The target is a DUF4351 domain-containing protein from Chroococcales.

Target sequence: MRTFYPMSNHLQYQRLSQSQQEKMSALSDALSSVLNYGEEGLLIAIQILNNEKGQMRLSAYDLLWEKLDDIGKKKLIKLLLKS

Starting binder: SDDKEDIIFNVLDFLRDSGNPNLVPLMLLALFDLRDSDDEESRRKRAKRFVKLLAKAAKKKPKSGKAKKLAKILSDDDSAEELVDFLLDIVYDD

Predicted structure:
Amino acid sequence: MRTFYPMSNHLQYQRLSQSQQEKMSALSDALSSVLNYGEEGLLIAIQILNNEKGQMRLSAYDLLWEKLDDIGKKKLIKLLLKS
Amino acid sequence: SDDKEDIIFNVLDFLRDSGNPNLVPLMLLALFDLRDSDDEESRRKRAKRFVKLLAKAAKKKPKSGKAKKLAKILSDDDSAEELVDFLLDIVYDD
Repeated sequence: MRTFYPMSNHLQYQRLSQSQQEKMSALSDALSSVLNYGEEGLLIAIQILNNEKGQMRLSAYDLLWEKLDDIGKKKLIKLLLKS
Repeated sequence: SDDKEDIIFNVLDFLRDSGNPNLVPLMLLALFDLRDSDDEESRRKRAKRFVKLLAKAAKKKPKSGKAKKLAKILSDDDSAEELVDFLLDIVYDD
């Protein structure tokens, strides 16, 4: 069974400017691509998201969390705890 | 360790059940930002800020049994201080 991010989960974008919403859509596509590569993909995803600032960074982490299944979420936590 | 991951996962699951869309990403950023702090005073201040955000969210009407349990824990000052110590142990003892 595939996990995927339903279109309705993009409701958090409503607090962003139109320019930021367009960037969030591009980030969503980039995250979907890199998440196919396991742990290395997750490391890249963290780097991509941490280049964002303020509300964009919060929205990007929310997006990443919603794209991951439970196994991926636990791997994300493990990576965030390690330096 | 795997135990730390499971505990944090359960906390994040509780935060998602609270209904506030920003709590999960705030926790994830707090875990990342805590690793970057250089001194112990800054680390404790950041951990306290995070627990304060959790307590603020938990004061809103909880929508689930997990959120109600979290709200009860965070309403007690000693339990909130223990959570601060726990976050610092998780992030900085390795």

Nothing here is measured: the structures are predicted, and every statement about binding is inferred from them.

## Mutant 1: P25V/L28V

Both edits fall in the binder's second helix, where P25 rests against target L58, Y61 and D62, and L28 against target Y61, W65, L76 and L80. By the model, this mutant is much less likely to bind than the starting design, and it has no reliable placement on the target. Valine is shorter than leucine and less comfortable in a helix, so it may underfill that aromatic and aliphatic patch, though losing the proline could matter as much.

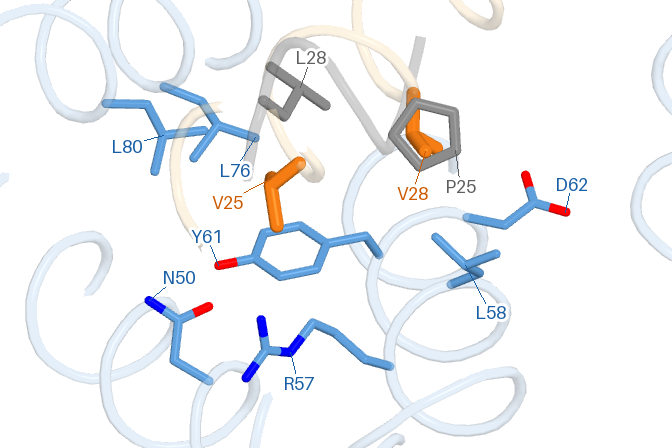
P25V/L28V near target L58, Y61, D62, L76 and L80, with old side chains in gray, new ones in orange and target residues in blue. These views use one predicted model apiece and draw its polar contacts as dashes; the text goes by what most predictions agree on, which may be fewer bonds.

## Mutant 2: I8G/L26N

Binder I8, in the first helix, touches target I77 and L81, while L26, in the second, touches target L58. The predicted chance of binding falls sharply, with no dependable docking. Both edits remove hydrophobic surface, and glycine may also loosen the first helix.

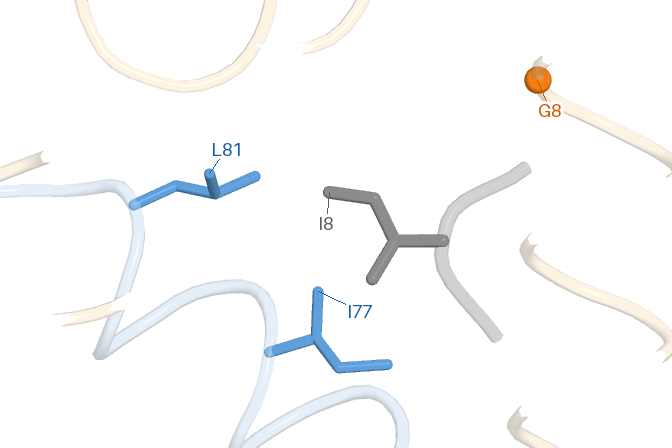
I8G beside target I77 and L81, with the mutant overlaid on the earlier design's pose.

## Mutant 3: P25S/L26H/L31A

Binder P25 and L26 share target L58, and L31, further along the helix, grazes target L80 and L81. The model finds this mutant far less likely to bind and cannot place it with confidence. Serine and histidine probably make poorer partners for a leucine, while alanine shortens the reach at 31.

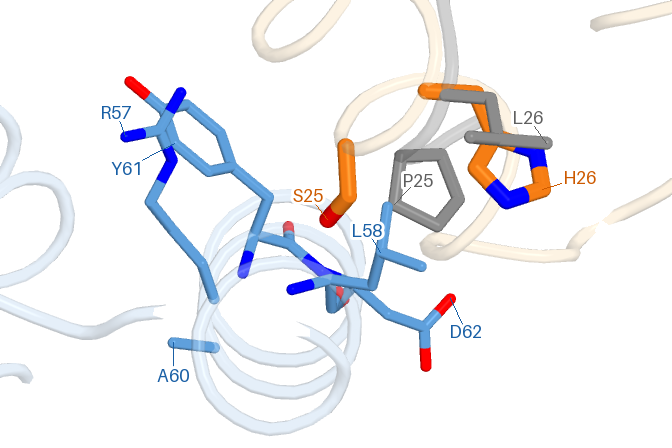
P25S/L26H near target L58, Y61 and D62, superposed on the earlier design's pose.

## Mutant 4: F9V/P21S

The ring of binder F9 lies among target W65, D70, K73, K74 and I77. P21, at the start of the second helix, only brushes target Q12 and D62. Binding is less likely in the model, and the pose is uncertain. Valine offers less surface, and serine gives up a rigid residue well suited to starting a helix; this pair cannot tell us which matters.

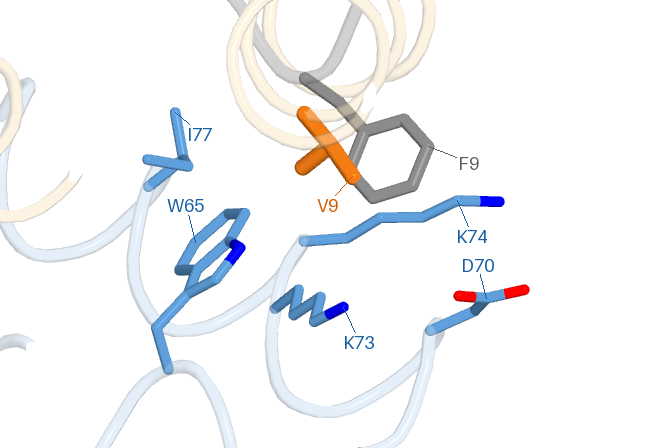
F9V among target W65, D70, K73, K74 and I77.

## Mutant 5: F9N/L28D/F32T

Binder F9 and L28 both contact target W65, and F32 lies against target N50 and L80. The mutant is predicted to be much less likely to bind, and no convincing complex emerges. All the replacements are more polar. Aspartate at 28 looks especially costly, since it would put a charge against aromatic rings and leucines, but it is not tested alone.

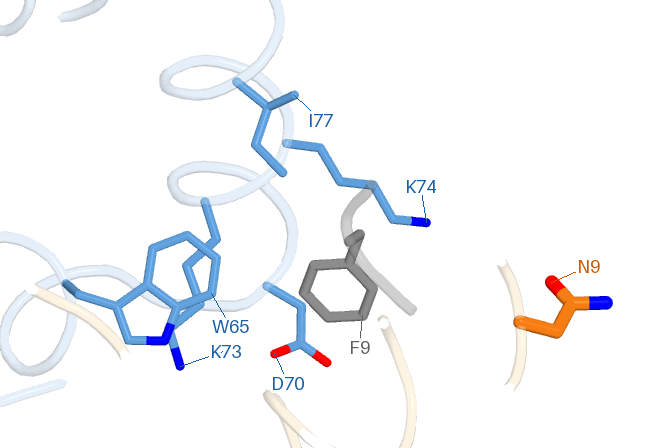
F9N near target W65, K73, K74 and I77, with the mutant laid over the earlier design's pose.

## Mutant 6: E5H/I90E/D93S

Binder E5 lies against target I77 and K78. In the fifth helix, I90 touches target L81, while D93 has no consistent partner. This mutant is more likely to bind, by the model, and becomes the best design so far, so all three edits carry forward.

H5 stays against target K78, E90 still reaches L81, and S93 remains free. Elsewhere, binder D2 gains a salt bridge to K78, L31 meets I77, and L87 meets L81 as I8 lets go of it. A small reseating of the binder may explain the gain, but no single edit can take the credit.

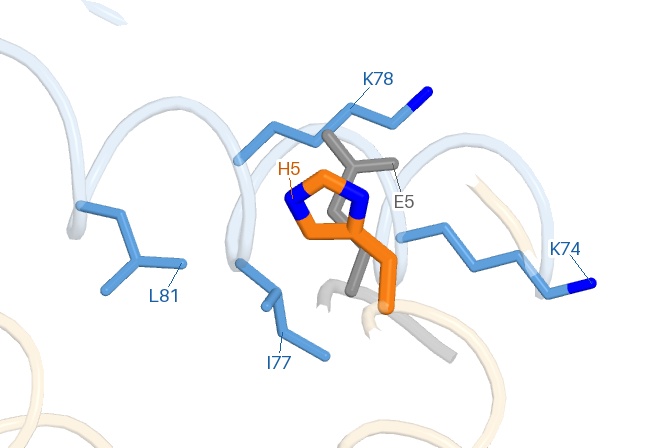
E5H beside target K74, I77, K78 and L81.

## Mutant 7: L26R/E90A

Binder L26 covers target L58, and the newly installed E90 leans on target L81. Compared with the best design so far, the mutant is far less likely to bind in the model, which finds no trustworthy pose. Arginine brings a positive charge to a leucine contact next to target R57, and alanine may be too short to reach L81.

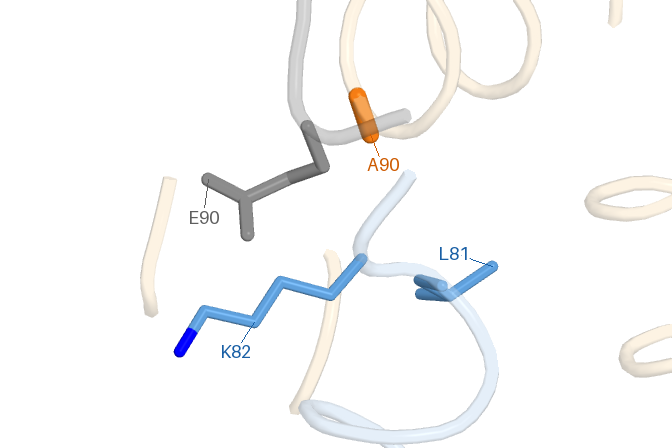
E90A near target L81 and K82.

## Mutant 8: L12K/R35P/L87I

Binder L12 touches target W65 and I77, and L87 touches L81. R35 lies along target L81, K82 and S83 and hydrogen-bonds to the K82 backbone. The modelled likelihood of binding drops steeply, leaving the docking unresolved. Proline cannot supply that hydrogen bond and probably distorts the second helix, while lysine puts a charge at a hydrophobic contact. These changes obscure any effect of the milder L87I.

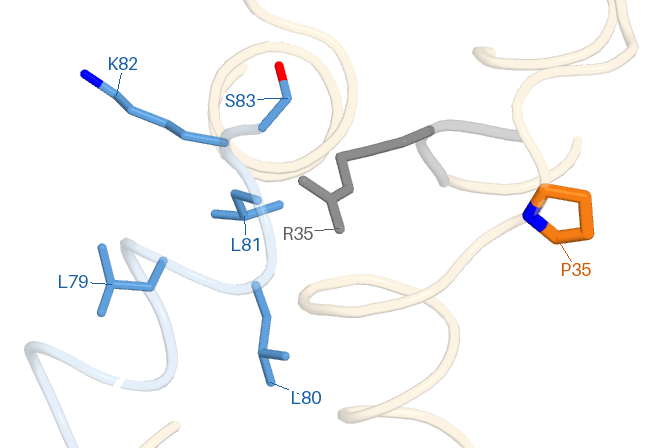
R35P near target L81, K82 and S83, shown on the earlier design's pose.

## Mutant 9: L12P/L87F

These edits replace binder L12, against target W65 and I77, and L87, against target L81. By the model, binding is much less likely, and the complex is poorly defined. Proline has no backbone amide hydrogen and probably disrupts the first helix. Phenylalanine may also crowd the space beside L81.

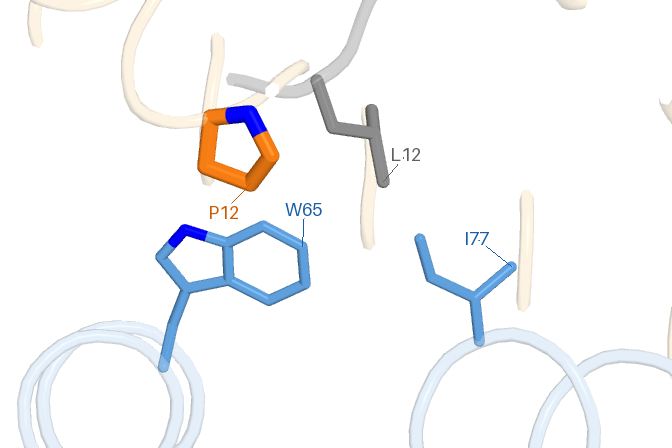
L12P beside target W65 and I77.

## Mutant 10: N22E/L34I

Near the start of the second helix, binder N22 hydrogen-bonds to target Q55; near its end, L34 just grazes target L81. The model rates this mutant more likely to bind, and it takes over as the best design so far, with both edits retained.

E22 has no steady partner, so the hydrogen bond appears dispensable, while I34 now sits firmly against L81. That closer hydrophobic fit is a plausible reason. Glutamate could also help from within the binder, since a negative charge tends to stabilize a helix's first turn.

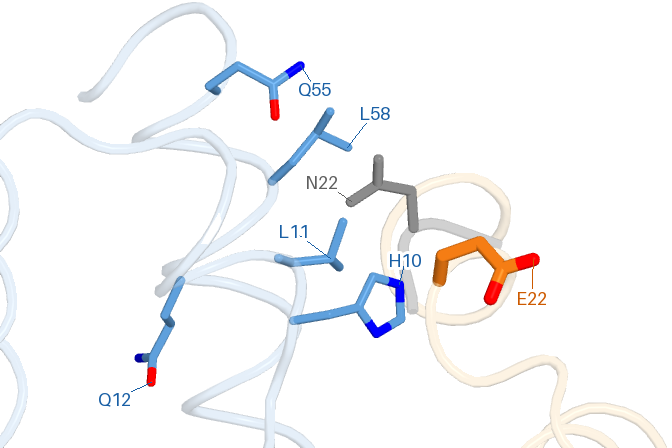
N22E near target H10, Q12, Q55 and L58.

## Mutant 11: P21Q/E22G/L28M

Binder P21 now rests on target H10, E22 has no regular contact, and L28 sits among target Y61, W65, L76 and L80. This combination is far less likely to bind, according to the model. M28 keeps the leucine's partners, G22 remains unengaged, and Q21 leaves H10 to brush D62. Those changes hardly explain so large a drop; the start of the helix may have become too flexible.

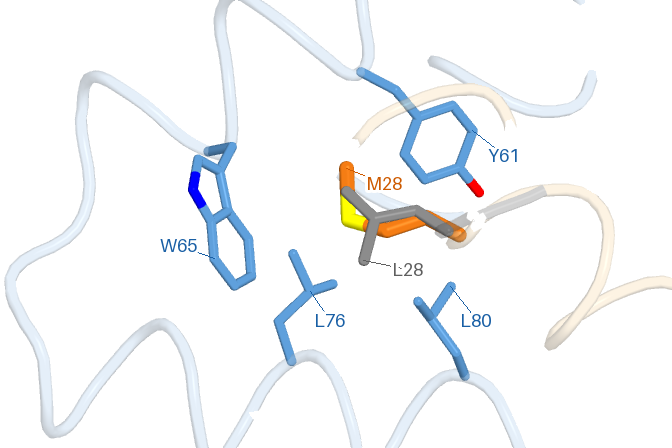
L28M among target Y61, W65, L76 and L80.

## Mutant 12: L12M/R16H

In the first helix, binder L12 touches target W65, and R16 forms a salt bridge with target E66. The prediction is that this mutant is less likely to bind. M12 reaches both W65 and I77, while H16 lies against W65 and E66 and hydrogen-bonds to the latter. Histidine is mostly uncharged at neutral pH, so the lost salt bridge may outweigh the added contacts.

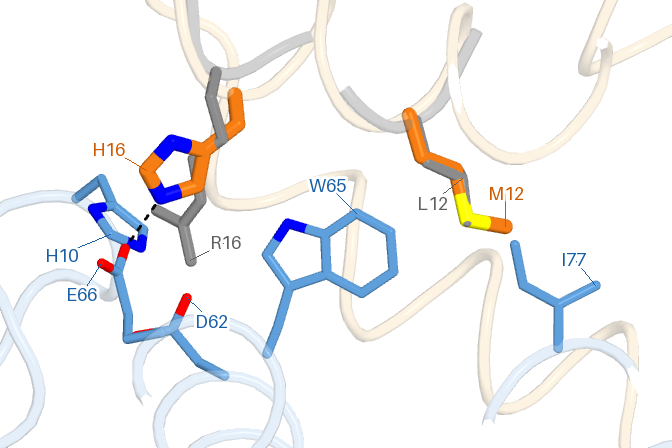
L12M/R16H near target D62, W65, E66 and I77.

## Mutant 13: E22I/L87M

Binder E22 makes no lasting contact, whereas L87 rests against target L81. The mutant comes out much less likely to bind in the model. M87 still meets L81, and I22 lightly touches target Q12 and L58, so the contacts offer little explanation. Losing glutamate from the first turn of the helix could matter, as could methionine's greater flexibility.

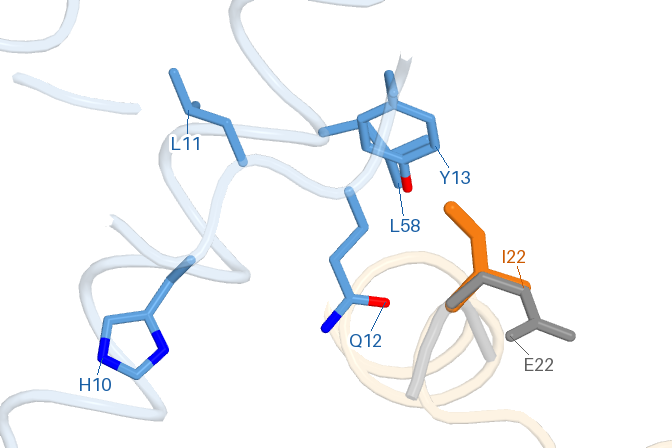
E22I near target Q12 and L58.

## Mutant 14: P21L/V24Y/P25V

The edits cluster early in the second helix: binder P21 touches target H10, V24 touches W65, and P25 touches L58, Y61 and D62. Predicted binding becomes far less likely, and the model settles on no clear arrangement. Removing both prolines may reshape this end of the helix, and tyrosine may be too bulky beside W65.

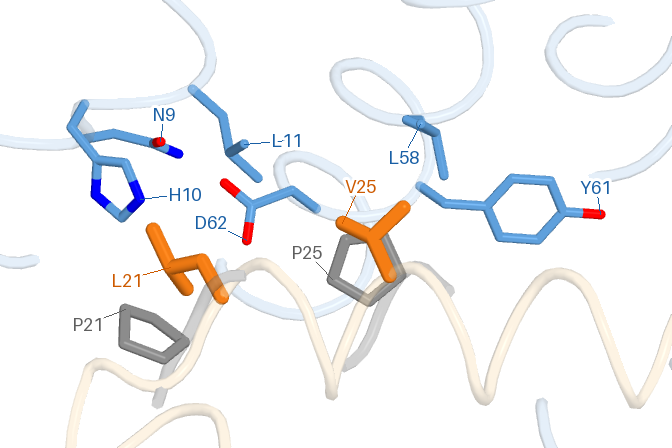
P21L/P25V near target H10, L58, Y61 and D62, overlaid on the earlier design's pose.

## Mutant 15: P25M/L29F

Binder P25 and L29 sit a turn apart and share target L58 and Y61; P25 also meets D62, and L29 meets R57. The model makes this mutant much less likely to bind, again without a credible pose. Both replacements are hydrophobic but larger, which suggests that shape matters here. Valine, serine and methionine at 25 have all accompanied large losses, though always alongside other edits.

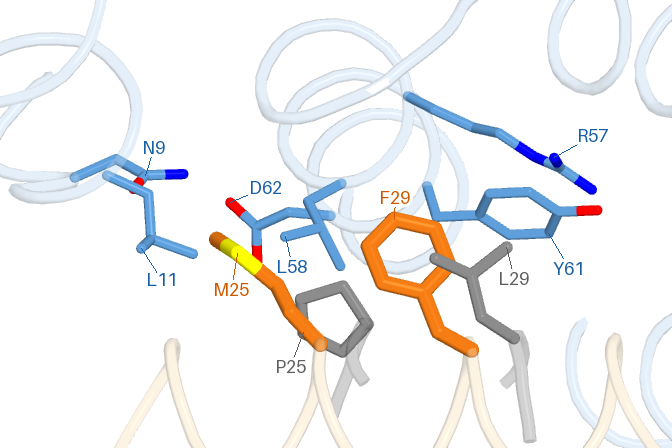
P25M/L29F near target R57, L58, Y61 and D62, placed on the earlier design's pose.

## Mutant 16: F9V/F32I

Binder F9 contacts target W65, D70, K73 and K74, and F32 contacts target N50 and L80. With both rings replaced, the binder is more likely to bind, by the model, and this is now the best design so far. Both edits stay.

V9 keeps W65, K73 and K74, and I32 keeps L80. Binder H5 gains target K74 and I77, and D13 gains a hydrogen bond to W65, so the smaller side chains may let the first helix settle closer. F9V also appeared in mutant 4, whose setback may therefore reflect P21S or the different background.

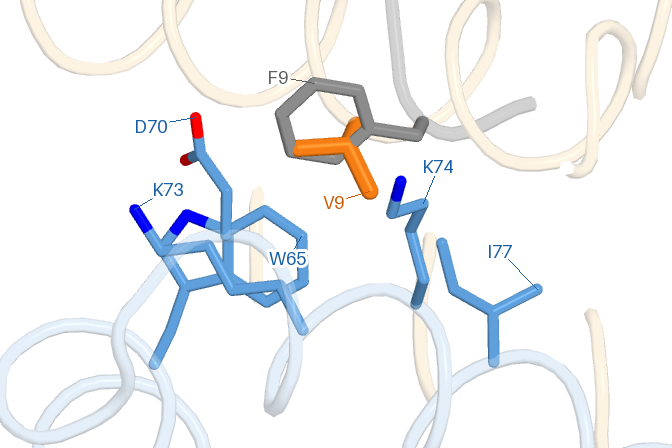
F9V beside target W65, K73 and K74.

## Mutant 17: L12M/R16K

Binder L12 lies against target W65, and R16 now engages target D62 through a salt bridge and a backbone hydrogen bond. The modelled chance of binding is essentially unchanged, and the edits are not kept. M12 holds W65 and K16 bridges to both D62 and E66, while binder L87 loses target L81. Set beside mutant 12, which also carried L12M, this suggests that positive charge at 16 matters, although the backgrounds differ.

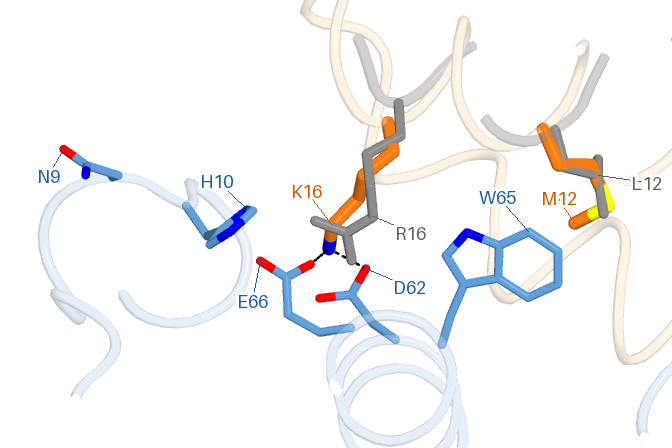
L12M/R16K near target D62, W65 and E66.

## Mutant 18: D13K/L23V

Binder D13 hydrogen-bonds to target W65 and forms a salt bridge with K73, but sits near the like-charged D70. L23 has no regular target contact. By the model, the mutant is about as likely to bind, so the best design so far stands. K13 pairs with D70 and lies along K73 without the W65 hydrogen bond, and V23 stays off the interface. With opposite charges side by side on the target, the reversal seems to trade one salt bridge for another.

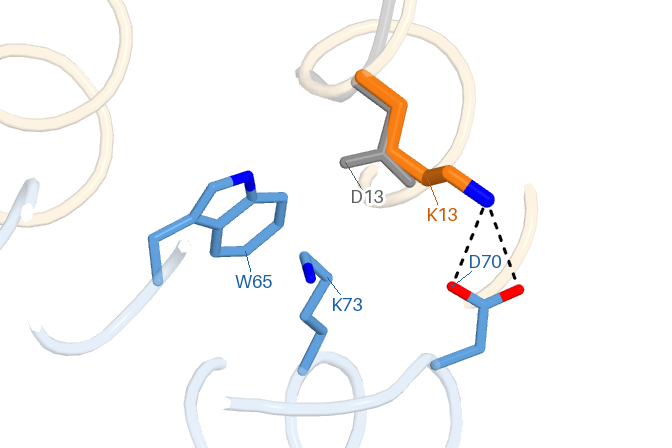
D13K beside target W65, D70 and K73.

## What the target wants

The best design overall is mutant 16, carrying E5H/F9V/N22E/F32I/L34I/I90E/D93S. It is predicted to be far more likely to bind than the starting design, with a confidently modelled interface.

Final binder: SDDKHDIIVNVLDFLRDSGNPELVPLMLLALIDIRDSDDEESRRKRAKRFVKLLAKAAKKKPKSGKAKKLAKILSDDDSAEELVDFLLDEVYSD

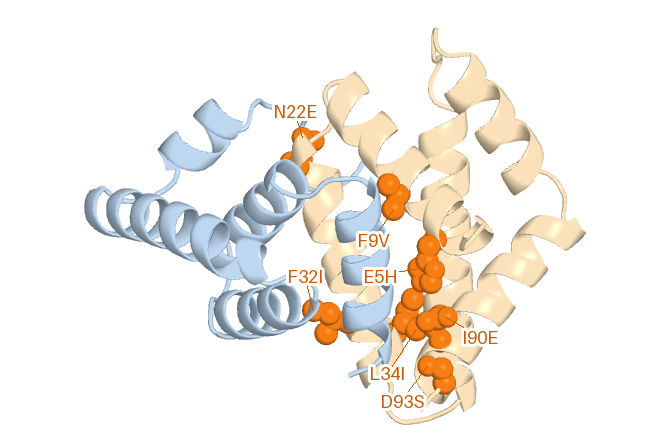
The whole final complex, with the target in pale blue, the binder in pale orange and side chains changed from the start as orange spheres.

The predictions favor moderately sized hydrophobic side chains across target L58, Y61, W65, L76, I77, L80 and L81. The binder's second helix provides most of them: P25, L26 and L29 at L58 and Y61, V24 and L28 at W65, and L28, L31, I32 and I34 across L76 to L81. The first helix adds V9 and L12 at W65 and H5 and I8 at I77, while L87 and E90 flank L81. Aromatic rings appear unnecessary at 9 and 32.

Around the rim, the model favors complementary charge: binder D6 facing target K74, and arginine or lysine at 16 facing D62 and E66. Position 13 seems to accept either sign, and R35 follows the target's C-terminal residues.

The predictions also favor keeping P21, E22 and P25 early in the second helix. They argue against proline or glycine in the body of a contacting helix, polar replacements at 12, 26 and 28, and extra bulk at 24, 25 and 29. Because every mutant combines edits, these preferences remain inferences at any single position.